# Mutating a nanobody against a RidA family protein

The target is a RidA family protein from Pseudomonadota: MNNEEIVRSGTTARWSDTVAWNGLLFLCEVPEKLDADIAAQAREMLGMLAKRLADNDSSPERLLSVTIYLPQAQDLARFNEIWEAWLPASCAPVRACIHAALTNPLMRVEIQAMAARRHSAH

The starting nanobody, numbered sequentially like the target: QVQLQESGGGLVQPGGSLRLSCAASGTLSTNYFLGWYRQAPGKERELVASIYPGDITFYAESVEGRFTISRDNVKNTLYLQMNSLKPEDTAMYYCRDSATDSWGQGTQVTVSS

This is the structural model for those sequences.
């Protein structure tokens, strides 16, 4: 598979779950259990992110850039504790963390990420 | 407060195998990253394997296919099975539980002919 091919997974009329191109992986994750607090929503979302990275030849230490959407500004400190514990040492990506309303008002967090994929010898 | 103790290192010939263990004094994290790092003399510590909730595992390219990380929640122990060992795998190996920012004391692995 050449590096210029765009590979999409989980494609609907409105989005794809992942898009890969030229060794880069693009994705977004949101929590599903929206009746939970920020800690539970963040842990679920980051667990989904780890799984998506693993399924796409990537990993948390290969994250390049993330944008964190955090509608409630008071959630920042708790989210940061969970985020820092989730990352391996010395591998934090470029990060923006912004206060913005999300389309579902129960959603306490969303992440948009770009990661480097590993090259396969086969 | 969790304390970590690595064991299982030693001297092996190239192509040999070792199994490293990391015993925790408290409960190993089930919500966060657990990992094995290694540090060769004069080099920075590097992540070689990690495991996340749901048994999602990651490996450094240099060890993929040869090393296997696993955990036993009953024994409260993290493992690293190392097969097909090479001289470049020679290093001090450390386990880490990211929830507590804890490091173990390390266990030496030496691969030489």
């Amino acid at each position: 598979m050449n590096n210029e091919e765009i590979v999409r997974s989980g494609t609907t009329a409105r989005w794809s779950d992942t898009v890969a191109w030229n060794g880069l992986l693009f994705l977004c994750e949101v929590p599903e259990k929206l009746d939970a607090d920020i800690a539970a929503q963040a842990r679920e979302m980051l667990g989904m992110l780890a799984k998506r990275l693993a399924d796409n030849d990537s990993s948390p230490e290969r994250l390049l850039s993330v944008t964190i959407y955090l509608p409630q500004a008071q959630d920042l400190a708790r989210f940061n504790e969970i985020w820092e514990a989730w990352l391996p040492a010395s591998c934090a990506p470029v990060r923006a963390c912004i206060h913005a309303a999300l389309t579902n008002p129960l959603m306490r967090v969303e992440i948009q990420a770009m990661a480097a994929r590993r090259h396969s010898a086969h | 407060q969790v304390q970590l103790q690595e064991s299982g290192g030693g001297l092996v010939q190239p192509g040999g195998s070792l199994r490293l263990s990391c015993a925790a004094s408290g409960t190993l994290s089930t919500n966060y990253f657990l990992g094995w790092y290694r540090q060769a003399p004069g080099k920075e510590r590097e992540l070689v394997a990690s495991i996340y909730p749901g048994d999602i595992t990651f490996y450094a390219e240099s060890v993929e296919g040869r090393f296997t990380i696993s955990r036993d929640n009953v024994k409260n122990t993290l493992y690293l099975q190392m097969n097909s060992l090479k001289p470049e795998d020679t290093a001090m190996y450390y386990c880490r539980d990211s929830a507590t920012d804890s490091w173990g004391q390390g266990t030496q692995v030496t691969v030489s002919s």

All structures and effects described here are computed, and none comes from a binding measurement.

## Round 1: N31Y

N31Y is predicted to be neutral. In the binder's CDR1, N31 only grazes target R43, while tyrosine rests against it. The added contact brings no clear advantage, so the starting design remains the reference.

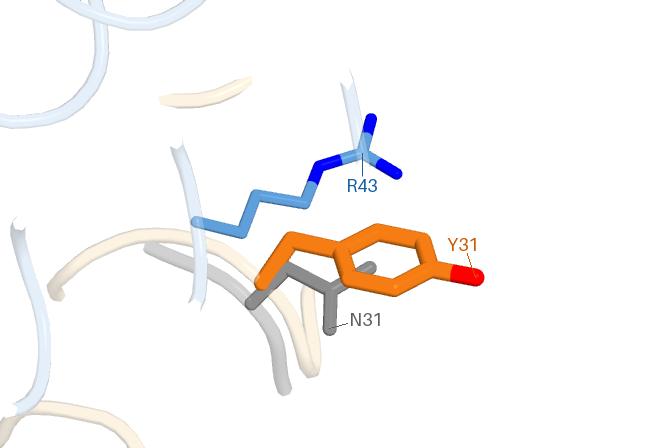
N31Y beside target R43, with the old side chain gray, the new one orange and target residues blue. Each close-up shows one of several predicted models, with close polar atoms joined by dashes; only those that persist from model to model count as bonds in the text.

## Round 2: F33Y/F58N

F33Y/F58N is expected to reduce affinity sharply. Binder F33 (CDR1) lies against target P88, and F58 (CDR2) covers target A50, L53, A54, S58, S59 and P60. The variant has no reliable modelled placement. Trading a broad hydrophobic ring for a small amide is a plausible cause, but the added hydroxyl at 33 could also matter.

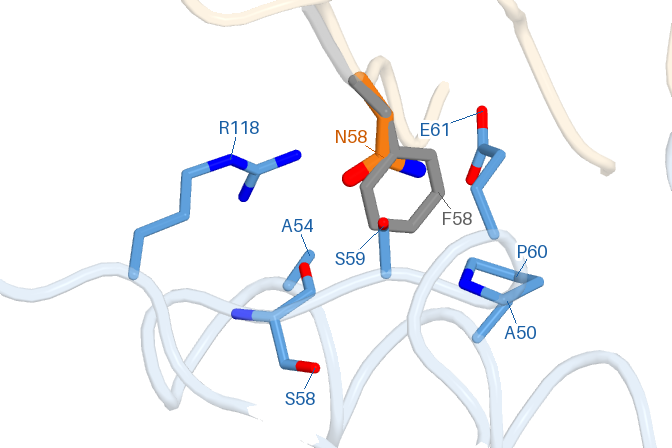
F58N with target A50, A54 and the S58 to E61 stretch.

## Round 3: Y59K

Y59K is predicted to be strongly deleterious. Binder Y59 (CDR2) hydrogen-bonds to target R118 through its backbone, which lysine could also do, yet the variant cannot be placed with confidence. Perhaps a positive charge is unwelcome near the arginine, or the ring supports the nanobody's own structure.

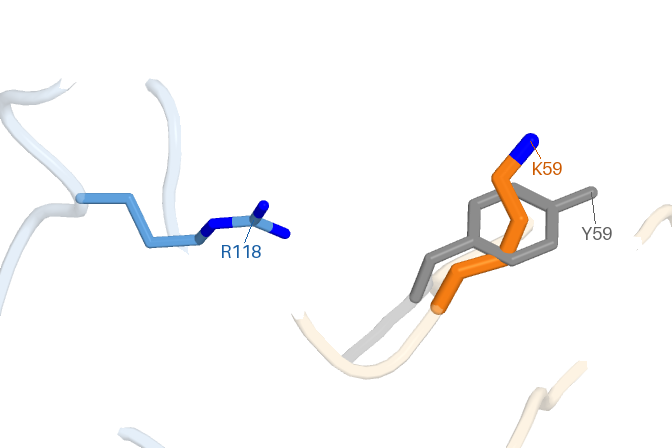
Y59K with target R118.

## Round 4: I56W

I56W is predicted to destabilize the complex severely. Binder I56 (CDR2) sits against A50 and K51 on a target helix, and with tryptophan the binding mode becomes uncertain. The rigid indole may be too large for this spot.

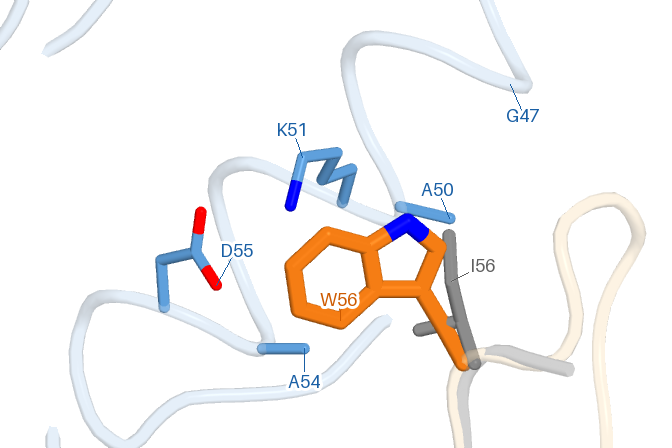
I56W laid onto the earlier design's pose, near target G47, A50, K51 and A54.

## Round 5: Y52V/F58L

Y52V/F58L is expected to reduce affinity greatly. Binder Y52 (CDR2) contacts target A50, P60 and W86 and hydrogen-bonds to the W86 backbone, while F58 covers the adjoining patch. No dependable pose emerges. Both replacements are hydrophobic but smaller, suggesting that greasiness alone is insufficient, though their effects cannot be separated.

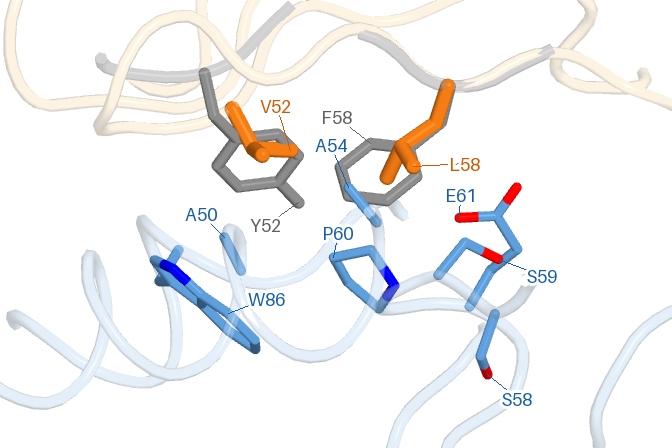
Y52V/F58L laid onto the earlier design's pose, with target A50, A54, P60 and W86.

## Round 6: Y52A

Alone, Y52A is predicted to be highly deleterious, and the model again fails to settle on a pose. Alanine has neither the ring that meets target A50, P60 and W86 nor a hydroxyl for hydrogen bonding. The binder's tyrosine evidently matters, but which feature counts more is unresolved.

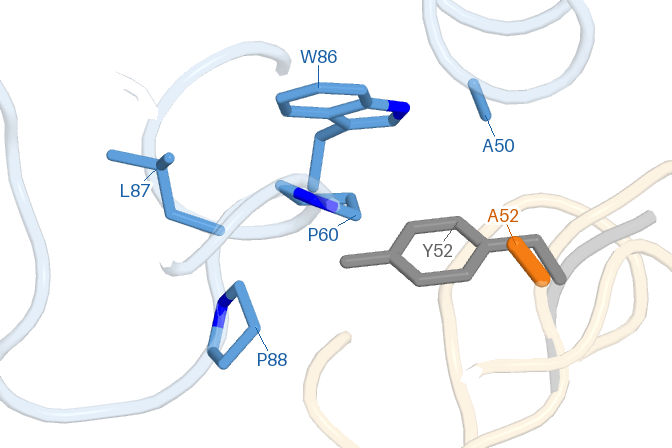
Y52A laid onto the earlier design's pose, near target A50, P60 and W86.

## Round 7: S98I

A large drop in affinity is expected from S98I. Binder S98 (CDR3) hydrogen-bonds to the backbone of target A85, whereas the isoleucine variant has no trustworthy placement. A bulky, branched side chain may crowd the end of this target helix.

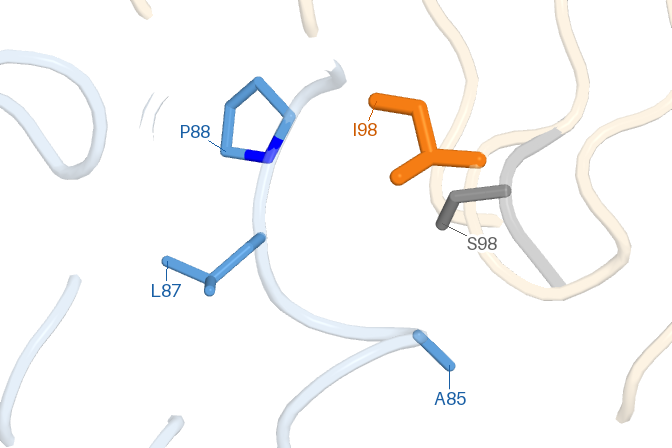
S98I laid onto the earlier design's pose, with target A85, L87 and P88.

## Round 8: A99E

A99E is predicted to stabilize the complex. Neither residue at this CDR3 position touches the target consistently in this comparison, but binder Y32 and F33 both gain contact with target W86. The benefit may therefore be indirect, through a shift in how the loops sit. A99E joins the reference.

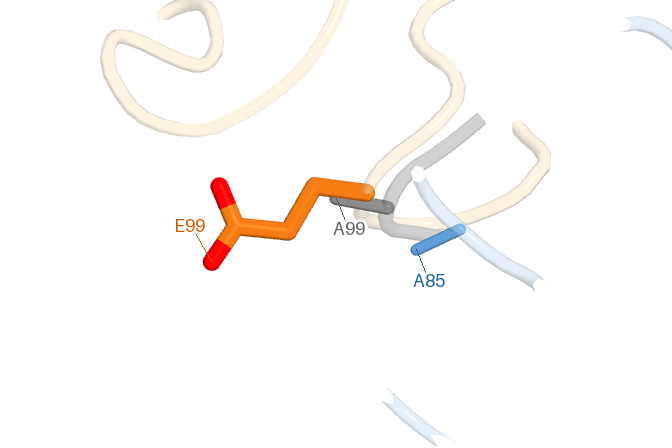
A99E with target A85.

## Round 9: F58L/Y59W

F58L/Y59W is predicted to destabilize the complex markedly. The reference's F58 contacts, from target A50 to P60, and its Y59 backbone bond to target R118 give way to an uncertain pose. Either mutation could be responsible. Tryptophan is uncharged, so repulsion cannot be a general explanation for trouble at binder position 59.

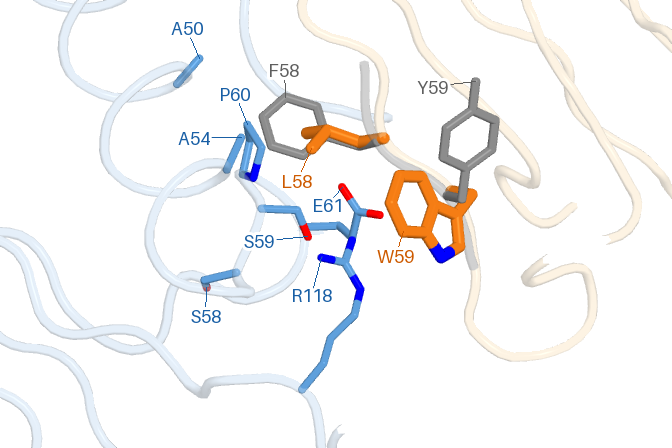
F58L/Y59W with target A50, A54, P60 and R118.

## Round 10: Y32G/G54E

Y32G/G54E is expected to enhance affinity substantially. Binder Y32 (CDR1) hydrogen-bonds to target R43 and leans on I82, A85 and W86, whereas glycine merely brushes A85. Binder position 54 (CDR2) has no persistent target contact before or after.

The contacts do not explain the gain. Glycine might let CDR1 settle better, or glutamate might improve the electrostatics, but neither is tested alone. Both are carried into the reference.

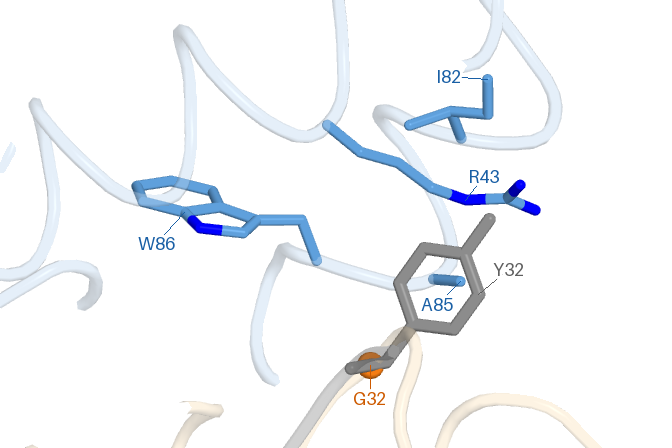
Y32G with target R43, I82, A85 and W86.

## Round 11: S50Y/Y52I

S50Y/Y52I is predicted to be very deleterious. Binder S50 (CDR2) has no lasting target contact, while Y52 engages target A50, P60 and W86. The variant's position on the target is unclear. A tyrosine at 50 apparently cannot stand in for the one at 52, and it may add crowding of its own.

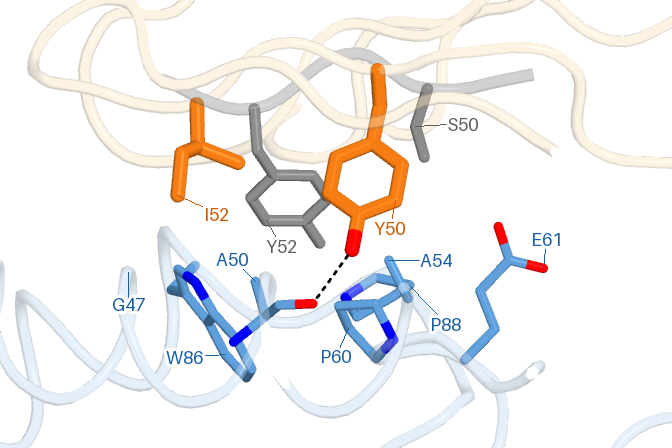
S50Y/Y52I with target A50, P60, W86 and P88.

## Round 12: S98G

S98G is predicted to be beneficial. Glycine gives up the serine's hydrogen bond to target A85 and only skims E84 and A85. However, binder F33 gains a backbone-to-backbone hydrogen bond with A85, and binder R96 now bonds to the target's L87 backbone and contacts A89. F33 loses its contact with target W86, and Y52 with target A50.

Together with S98I, this suggests that a minimal residue here lets its neighbors approach the target backbone. S98G enters the reference.

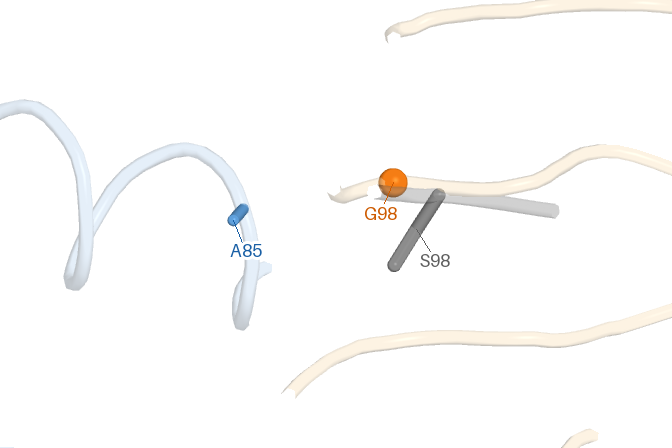
S98G with target A85.

## Round 13: F58V/G98P

F58V/G98P is expected to reduce affinity drastically, and no credible pose is found. Valine is probably too short to cover the target patch under binder F58. Proline adds bulk and rigidity where glycine sits close to target E84 and A85. Either change could account for the loss.

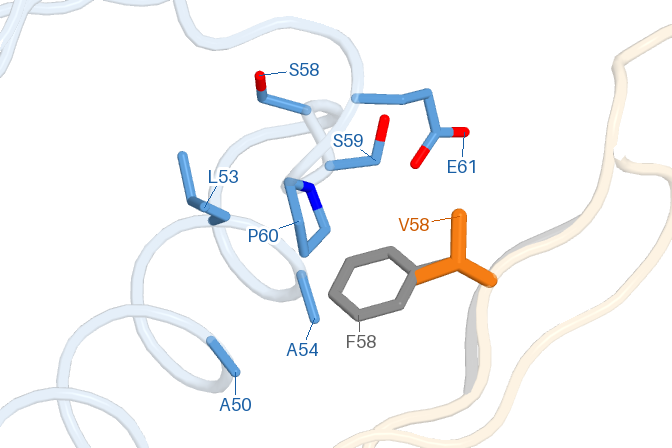
F58V laid onto the earlier design's pose, with target A50, L53, A54 and P60.

## Round 14: I56Y

I56Y is predicted to destabilize the complex. The binder's isoleucine touches both A50 and K51 of the target, but tyrosine keeps only K51. A compact branched side chain seems to fit this helix face better than a ring.

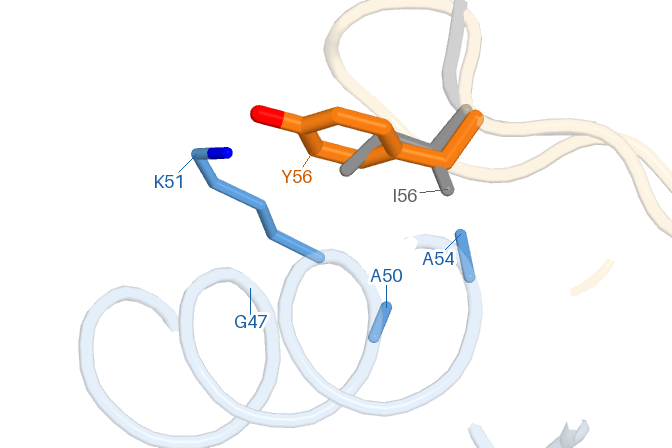
I56Y with target G47, A50, K51 and A54.

## Round 15: F33I/F58L

Reduced affinity is expected for F33I/F58L. Binder I33 keeps the backbone bond to target A85 and the P88 contact, while exchanging L87 for W86. Binder L58 still reaches target A54, S59 and P60 but misses A50, L53 and S58. Elsewhere, binder Y37 gains contact with target A89, and Y52 loses its hydrogen bond to W86.

Leucine at 58 thus permits a defined pose in this background. Its smaller footprint may contribute to the decline, though F33I could too.

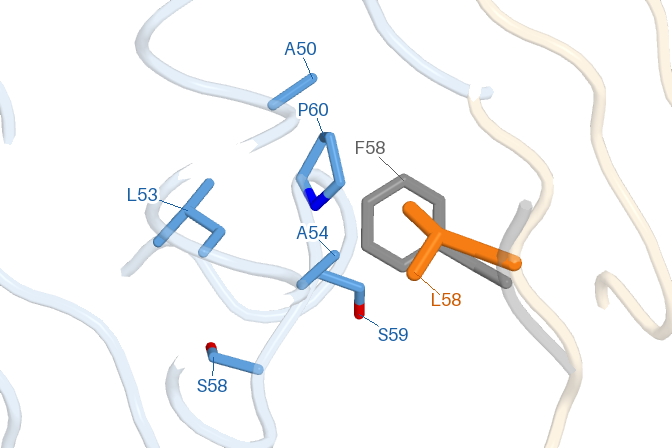
F58L with target A50, L53, A54 and the S58 to P60 stretch.

## Round 16: I56W

On the current reference, I56W is predicted to be strongly deleterious. Unlike in round 4, a pose is available: tryptophan touches target K51 but loses A50, as tyrosine does. Binder F33 also loses target L87, while Y37 gains contact with A89. The larger ring carries the larger penalty, consistent with limited room here.

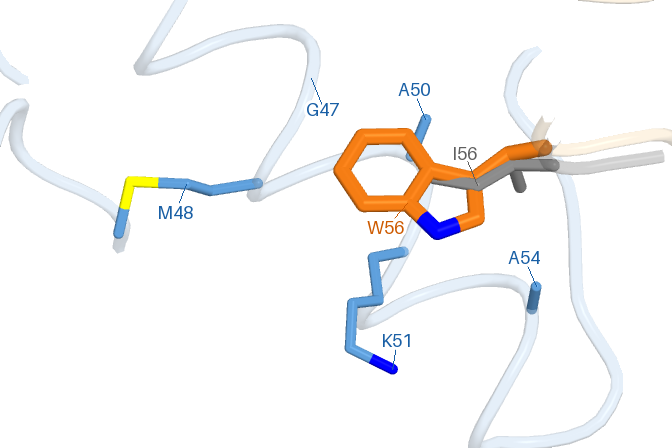
I56W with target G47, M48, A50, K51 and A54.

## What the target wants from a binder

The best design is the round 12 reference, Y32G/G54E/S98G/A99E, which has a confidently modelled interface and is expected to enhance affinity greatly over the start.

Its sequence: QVQLQESGGGLVQPGGSLRLSCAASGTLSTNGFLGWYRQAPGKERELVASIYPEDITFYAESVEGRFTISRDNVKNTLYLQMNSLKPEDTAMYYCRDGETDSWGQGTQVTVSS

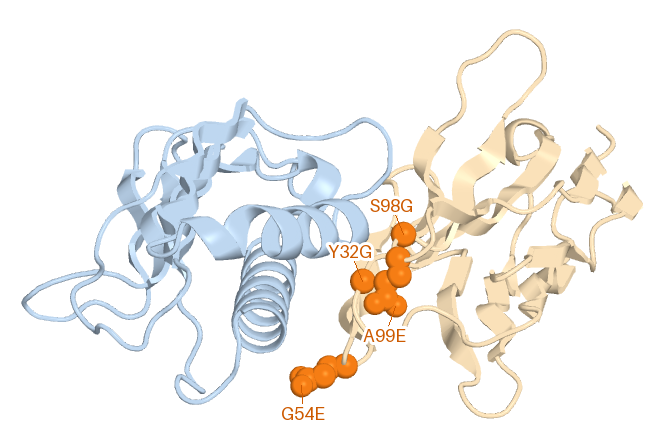
The final complex, with the target pale blue, the binder pale orange and side chains that differ from the start as orange spheres.

The predictions favor a hydrophobic core in CDR2. Binder Y52 supplies a ring against target P60 and W86, plus a hydrogen bond to the W86 backbone. Compact I56 fits target A50 and K51, and F58 spreads across the neighboring helix and loop. The case for F58 is less direct, since it is only ever changed alongside another residue.

Around target A85 to A89, the models favor close approach to the backbone. Binder F33, R96 and Y37 hydrogen-bond to the main chain of A85, L87 and A89, respectively, apparently helped by glycine at 98. Binder F33 and L47 cover target P88, W103 meets A89, and E99 now rests against A85. At the edge, the binder's acidic E61 and E64 form salt bridges with target R118, although neither is varied. G32 and E54 are supported only as a pair.

The predictions argue against aromatic rings at binder position 56, bulk at 98, smaller residues at 52 and probably 58, and replacing Y59, whose role the contacts leave unexplained.